# Designing an antibody Fv against an Oceanicoccus thioesterase domain-containing protein

Target: MADERQLISPFMVHLGIDIVSMQGGKAEVAVTLLPELLNSGGMAHGGLIATLADGAAGAAVFSVMARDKMAVTTDFNLTCLKSTAAGLLTAKGEVIHQGRRLIRADVEVFSDSDLVAKAGVSFMVIERPVPSES

Starting Fv, each chain numbered sequentially: VH: EVQLVESGGGLVQPGGSLRLSCAASGFTFSESGIHWVRQAPGKGLEWVAYINPKISLKYYADSVKGRFTISADTSKNTAYLQMNSLRAEDTAVYYCARESKDYEYFSRDLDYWGQGTLVTVSS VL: DIQMTQSPSSLSASVGDRVTITCRASQSTNNDVAWYQQKPGKAPKLLIYSDDNLQSGVPSRFSGSRSGTDFTLTISSLQPEDFATYYCQQTNNGVLLTFGQGTKVEIK

Predicted starting complex, target first:
Amino acid sequence: MADERQLISPFMVHLGIDIVSMQGGKAEVAVTLLPELLNSGGMAHGGLIATLADGAAGAAVFSVMARDKMAVTTDFNLTCLKSTAAGLLTAKGEVIHQGRRLIRADVEVFSDSDLVAKAGVSFMVIERPVPSES
Amino acid sequence: EVQLVESGGGLVQPGGSLRLSCAASGFTFSESGIHWVRQAPGKGLEWVAYINPKISLKYYADSVKGRFTISADTSKNTAYLQMNSLRAEDTAVYYCARESKDYEYFSRDLDYWGQGTLVTVSS
Amino acid sequence: DIQMTQSPSSLSASVGDRVTITCRASQSTNNDVAWYQQKPGKAPKLLIYSDDNLQSGVPSRFSGSRSGTDFTLTISSLQPEDFATYYCQQTNNGVLLTFGQGTKVEIK
């Protein structure tokens, strides 16, 4: 049963991303910058920031999406604004448009209180696949 | 077999401090969230604190924020709750509990609980 | 913040009775509800997760369901070992957990 709602990949679990909250079209996710998450320059890897932002957007969408539907990412745009080397990264996602077929979420990524990145994510709403019988 | 064993409860005066321990076994401690939940005598369950041991992410109920500190030592498979500036209303049985490994968006259920340890704050 | 309101706060029933306990969330949410059983002097035990899934080792007489903001625990035929207090639980802001106030099921 839980496997039918697997939208969090082992990749996100491996990175240590935690979903702090998701309610009413808003979500917060977090990760601690461990050494293995840094680029060769000692700063947060851009791919890590992207994964965190995608997680925040997805969580925000799932908080308002009908339970018999699912969403697939169709567009993702990330703008990195500041580098960061340590501590807690937090991504705050918010659904800004919810249509029958299209959902748009915006994400802000923070290091403490400093905005370090922004993302925009678009989703297509599809029917949830019929569960396989064992 | 998954086990959680709390210890460190006792009688303490208001304003005092106490440290609770939650010794874990039978699962990969660093990969599971740990919660503290308390129950005052004759009352319901009240969530207190959370730690993700892998990334040391911590959250607290408003009623204990600033007074309680949750921590974990992954080398000992143990979570801790440091309780400072204790008040009479902190009197309760304190349980530690594990989040299930079902890391889905909508589920943070507590599939294993310790036996609880009693904290009494009284003059 | 989401609050979970349980009803009834207590009930009296006989062995063999069908028992229904309801939790109502204060807001519409996609967050799942878990149900716990607690016997006197014991820690709570997970019965139902994700609204309607039985935890391993839980008898099939227990079931859960959701309708909008109403969540229901049903015991189809109450057994002597089912006299306990039952709690619903949902997340309130992710890692913050919110419990209902509990429903005590007593022998009639």

Every structure and every effect on binding described here comes from computation, not experiment.

## Variant 1

Q: VH Y103 packs on target I8 and V13, VH Y105 has no steady contact, and VH R108 salt-bridges target D18 and hydrogen-bonds to the I19 backbone. Would these CDR-H3 mutations, Y103V, Y105H and R108Q, outcompete the starting design?

A: No, the variant is predicted to lose heavily, with no reliable pose. Losing the charge opposite D18 and shrinking Y103 are both plausible causes.

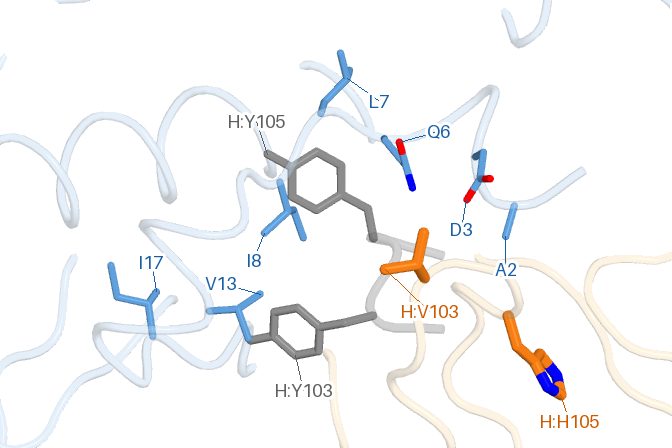
VH Y103V and Y105H near target I8 and V13, overlaid on the earlier pose, with old side chains gray, new ones orange and target residues blue. The close-ups each come from a single predicted structure, whose polar contacts are dashed; some don't hold up in repeat predictions, and the text doesn't count them.

## Variant 2

Q: VL D32 salt-bridges target R5 and R67, VL D51 salt-bridges R67, and VL V95 hydrogen-bonds backbone to backbone with target V20. Do D32E, D51T and V95L make a better or worse binder?

A: Neither; predicted binding stays comparable, and the start remains the running best. E32 keeps both bridges, perhaps covering for T51, which loses contact. L95 packs on V20 instead.

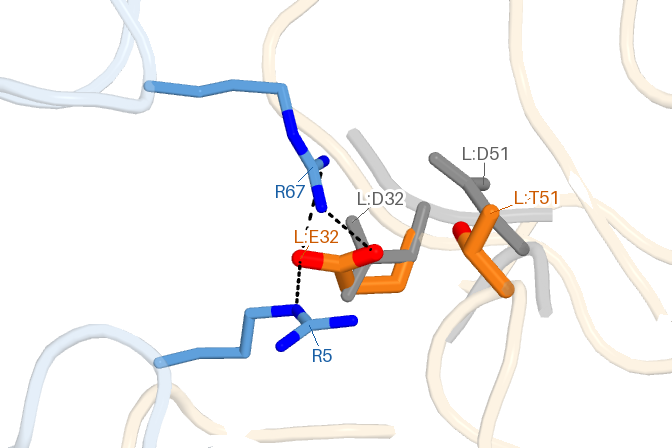
VL D32E and D51T with target R5 and R67.

## Variant 3

Q: VH Y50 hydrogen-bonds to target D18, which VH N52 grazes. VL N30 hydrogen-bonds to target F62, M65 and R67, while VL G94 skims target I19 to M22. What is the expected effect of Y50F, N52S, N30R and G94I?

A: Binding is expected to diminish sharply, and no dependable pose emerges. F50 lacks the hydroxyl for D18, and R30 may repel R67.

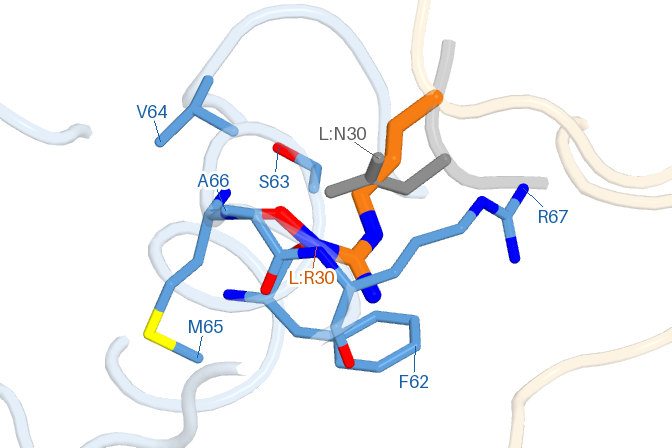
VL N30R beside target F62, M65 and R67.

## Variant 4

Q: VH Y105 has no steady partner, and VH R108 holds target D18 and I19. How would you characterise Y105I with R108A?

A: Strongly unfavourable: predicted binding suffers and the pose is uncertain. Alanine cannot pair with D18, a likely cause, although both positions change together, as in variant 1.

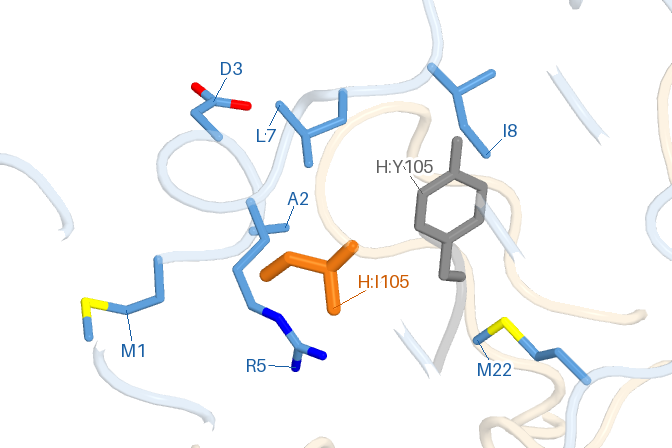
VH Y105I near target L7, I8 and M22, overlaid on the earlier pose.

## Variant 5

Q: VH F106 packs on target M22 and F62, and VL D32 bridges target R5 and R67. Would F106W with D32E outcompete the running best?

A: Yes, plausibly it would, and it becomes the running best. W106 packs on target I8 and V13, while VH Y103 loses V13. E32 keeps both bridges. The larger ring may cover this hydrophobic surface better, though neither mutation is tested alone.

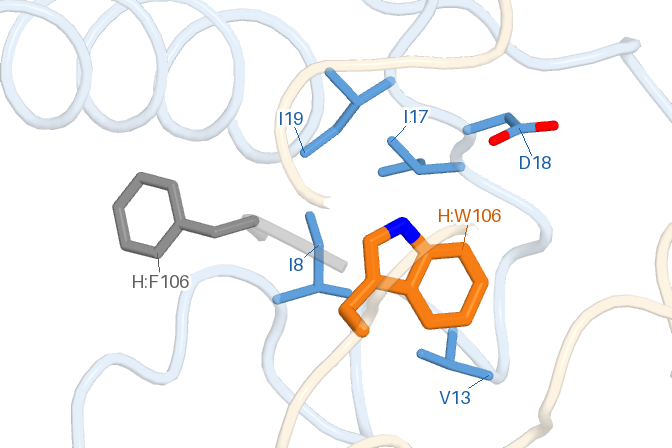
VH F106W near target I8 and V13, with the old binder overlaid on the new pose.

## Variant 6

Q: VL N30 packs on target F62 and hydrogen-bonds to the F62 and M65 backbones. VL Q27, N93 and L96 only brush the target's I19 to Q23 stretch. Do Q27S, N30E, N93D and L96E make a better or worse binder?

A: A much worse binder, by prediction, with no trustworthy pose. Glutamate cannot donate asparagine's side-chain hydrogen bonds, and three new acids may be costly against largely uncharged surface.

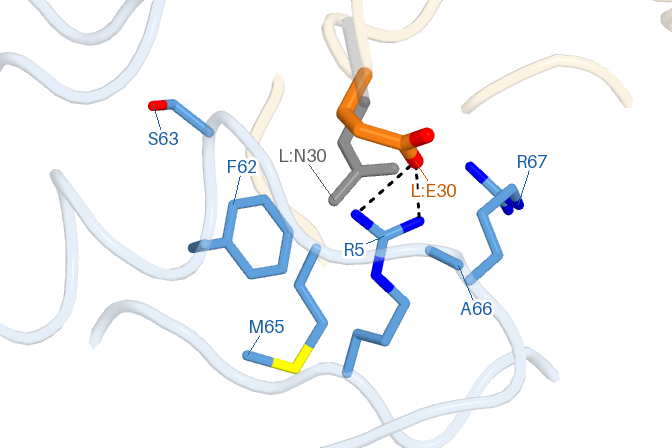
VL N30E beside target F62, M65 and R67.

## Variant 7

Q: VL N53 grazes target M1, and VL N92 grazes target M22. What is the expected effect of N53F with N92S?

A: Binding is expected to fall steeply, and the model finds no convincing pose. Such faint starting contacts do not explain the drop.

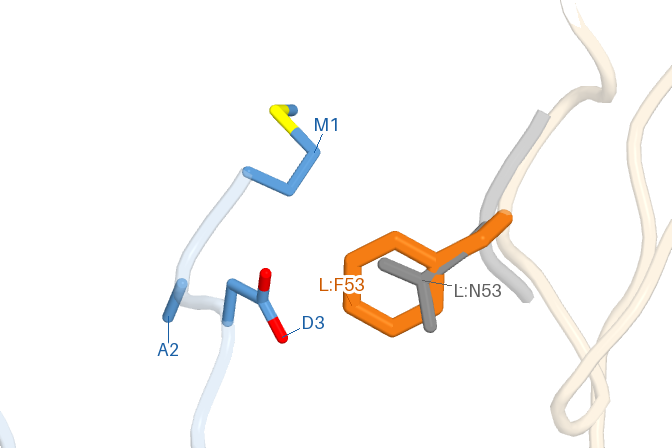
VL N53F near target M1, A2 and D3.

## Variant 8

Q: VH Y59 packs on target V20 and VH E104 on target Q6. VL N53 and L96 lightly touch target M1 and V20, respectively. How would you characterise Y59V, E104S, N53F and L96T?

A: Favourable: predicted binding improves, and all four enter the running best. S104 packs on target I8 and forms a backbone hydrogen bond with it. V59 only grazes V20, but VH L57 now packs there. F53 and T96 lack steady contacts. The smaller serine may let CDR-H3 settle closer, though its share is unknown.

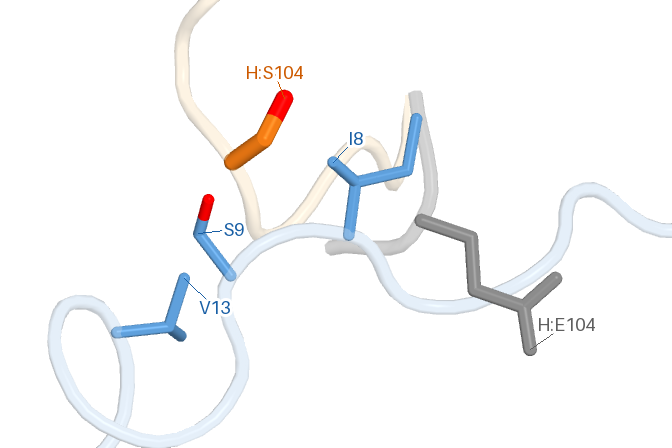
VH E104S beside target I8, S9 and V13, with the old binder overlaid on the new pose.

## Variant 9

Q: VH S100 hydrogen-bonds to target R5, and VL Y49 packs on it. VH Y103 packs on target V13, and VH R108 holds target D18 and I19. Would S100T, Y103L, R108Y and Y49K outcompete the running best?

A: No, the variant is predicted to lose by far. L103 keeps V13 and Y108 keeps the I19 hydrogen bond, but T100 and K49 lose R5. VH K101 takes over the D18 salt bridge, apparently without making up for these losses.

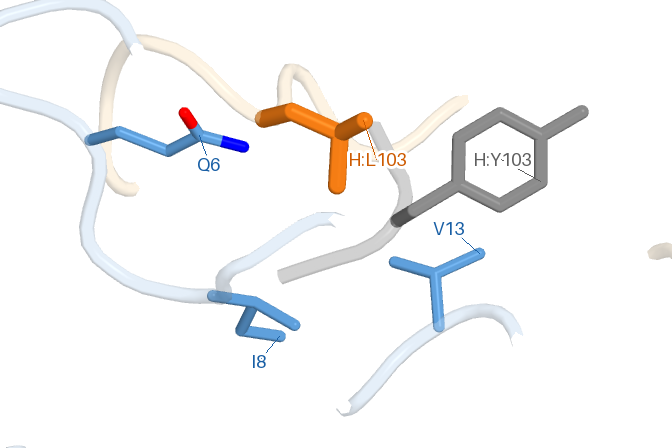
VH Y103L near target I8 and V13, with the old binder overlaid on the new pose.

## Variant 10

Q: VH D109 salt-bridges target R5, while VH P53 and VL N92 have no steady contacts. Do P53A, D109T and N92S make a better or worse binder?

A: A better binder in the prediction, and the new running best. A53 and T109 have no steady contacts, and S92 skims target M22 and F62. Elsewhere, VH Y105 gains packing on target S9 and M12, and VL V95 gains a backbone hydrogen bond with target I19. The benefit may therefore be indirect. Both mutations from variant 7 are now carried forward, so context seems to matter.

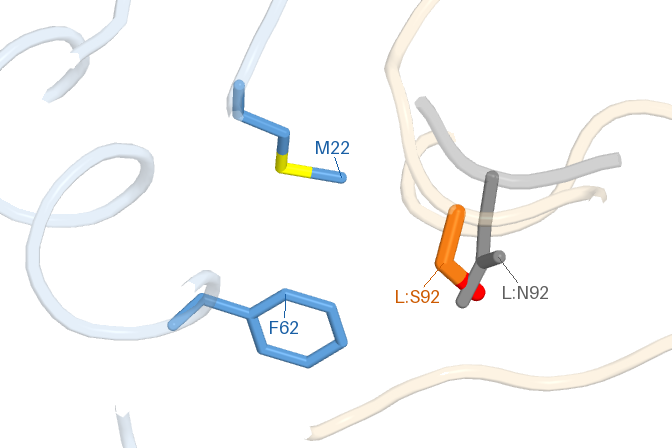
VL N92S near target M22 and F62.

## Variant 11

Q: VH Y105 now packs on target S9, M12, V13, I17 and I19, while VL G94 skims target I19, V20 and M22. What is the expected effect of Y105I with G94T?

A: Binding is expected to diminish greatly. I105 packs on target I8 and D18 instead. T94 hydrogen-bonds to the V20 backbone and packs on target S21, but VL V95 loses its I19 bond. Isoleucine probably cannot replace the broad ring, and threonine may disturb CDR-L3.

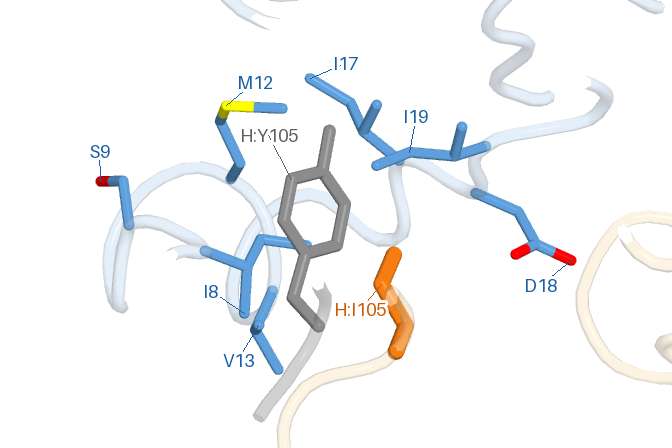
VH Y105I among target I8, M12, V13, D18 and I19.

## Variant 12

Q: VH R108 salt-bridges target D18, and VL D52 salt-bridges target R5. How would you characterise R108A with D52Y?

A: Very unfavourable for predicted binding. Neither new residue holds a contact, and the pose shifts. VH Y50 loses its D18 hydrogen bond, and VH I55 lets go of target T32. One or both charge pairs probably help position the Fv.

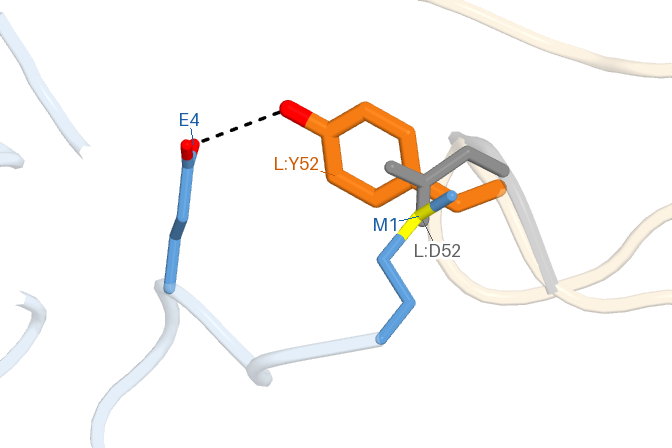
VL D52Y near target M1 and E4, with the old binder overlaid on the new pose.

## Variant 13

Q: VH S104 now has no steady contact, VL E32 bridges target R67, VL F53 packs on target D3, and VL S92 skims target M22 and F62. Would the reversions S104E, E32D, F53N and S92N outcompete the running best?

A: No, plausibly they would lose. E104 packs on target R5, D32 bridges both R5 and R67, N53 loses contact, and N92 grazes target Q23. VH Y105 shifts from target S9 and M12 toward I8 and I17. Altered packing may outweigh the extra salt bridge.

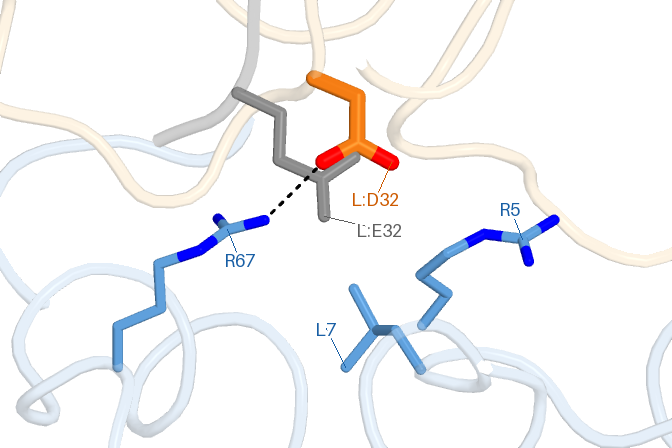
VL E32D with target R5 and R67.

## Variant 14

Q: VH L57 packs on target D18, V20 and A30, VH S104 has no steady partner, and VL E32 and D51 both bridge target R67. Do L57I, S104Y, E32Q and D51E make a better or worse binder?

A: A far worse binder, as modelled. I57 trades V20 for target V31, and Y104 packs on target D3 and Q6. E51 keeps R67, but Q32 turns to Q6. VH N52 also loses its D18 hydrogen bond. Neutralising VL position 32 or crowding CDR-H3 could be responsible.

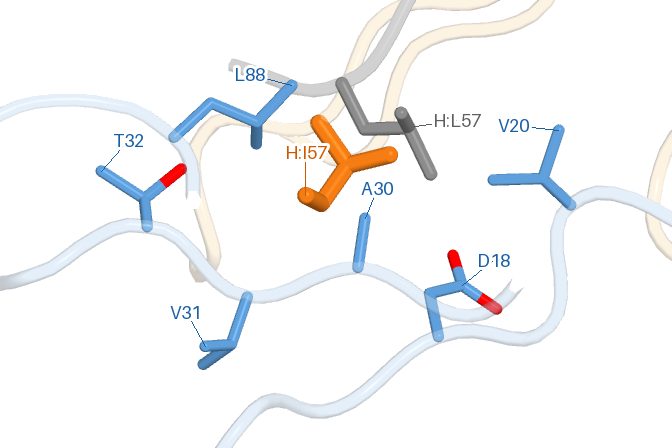
VH L57I among target D18, V20, A30 and V31.

## What this target wants

Variant 10 is the overall best, with a confidently modelled interface and far better predicted binding than the start. It carries VH P53A, Y59V, E104S, F106W and D109T, plus VL D32E, N53F, N92S and L96T.

Final sequence: VH: EVQLVESGGGLVQPGGSLRLSCAASGFTFSESGIHWVRQAPGKGLEWVAYINAKISLKVYADSVKGRFTISADTSKNTAYLQMNSLRAEDTAVYYCARESKDYSYWSRTLDYWGQGTLVTVSS VL: DIQMTQSPSSLSASVGDRVTITCRASQSTNNEVAWYQQKPGKAPKLLIYSDDFLQSGVPSRFSGSRSGTDFTLTISSLQPEDFATYYCQQTSNGVTLTFGQGTKVEIK

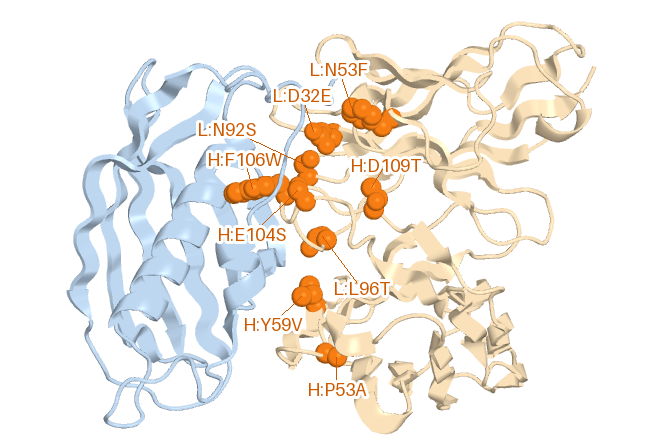
The final complex, with the target pale blue, the binder pale orange and mutated side chains as orange spheres.

The predictions favor a positive charge and hydrogen-bond donors around target D18, supplied by VH R108, Y50 and N52. Every variant replacing R108 fares far worse, although each carries other mutations too.

They also favor large aromatics on the target's hydrophobic surface. VH Y105 covers target M12, V13, I17 and I19, while VH W106 ends up on target L7, I19, M22, A59 and F62. Aliphatic VH I55 and L57 pack along target G16 to V20 and A30 to T32, with a small serine preferred at VH position 104.

The target's arginines suit acids: VL E32 and D51 for R67, and VL D52 for R5. Not every bridge is needed, since variants with VL D51T or VH D109T hold up.

The predictions argue against shrinking VH Y105, neutralising VL E32, charging VL N30 or enlarging VL G94, though these warnings all rest on combined mutations.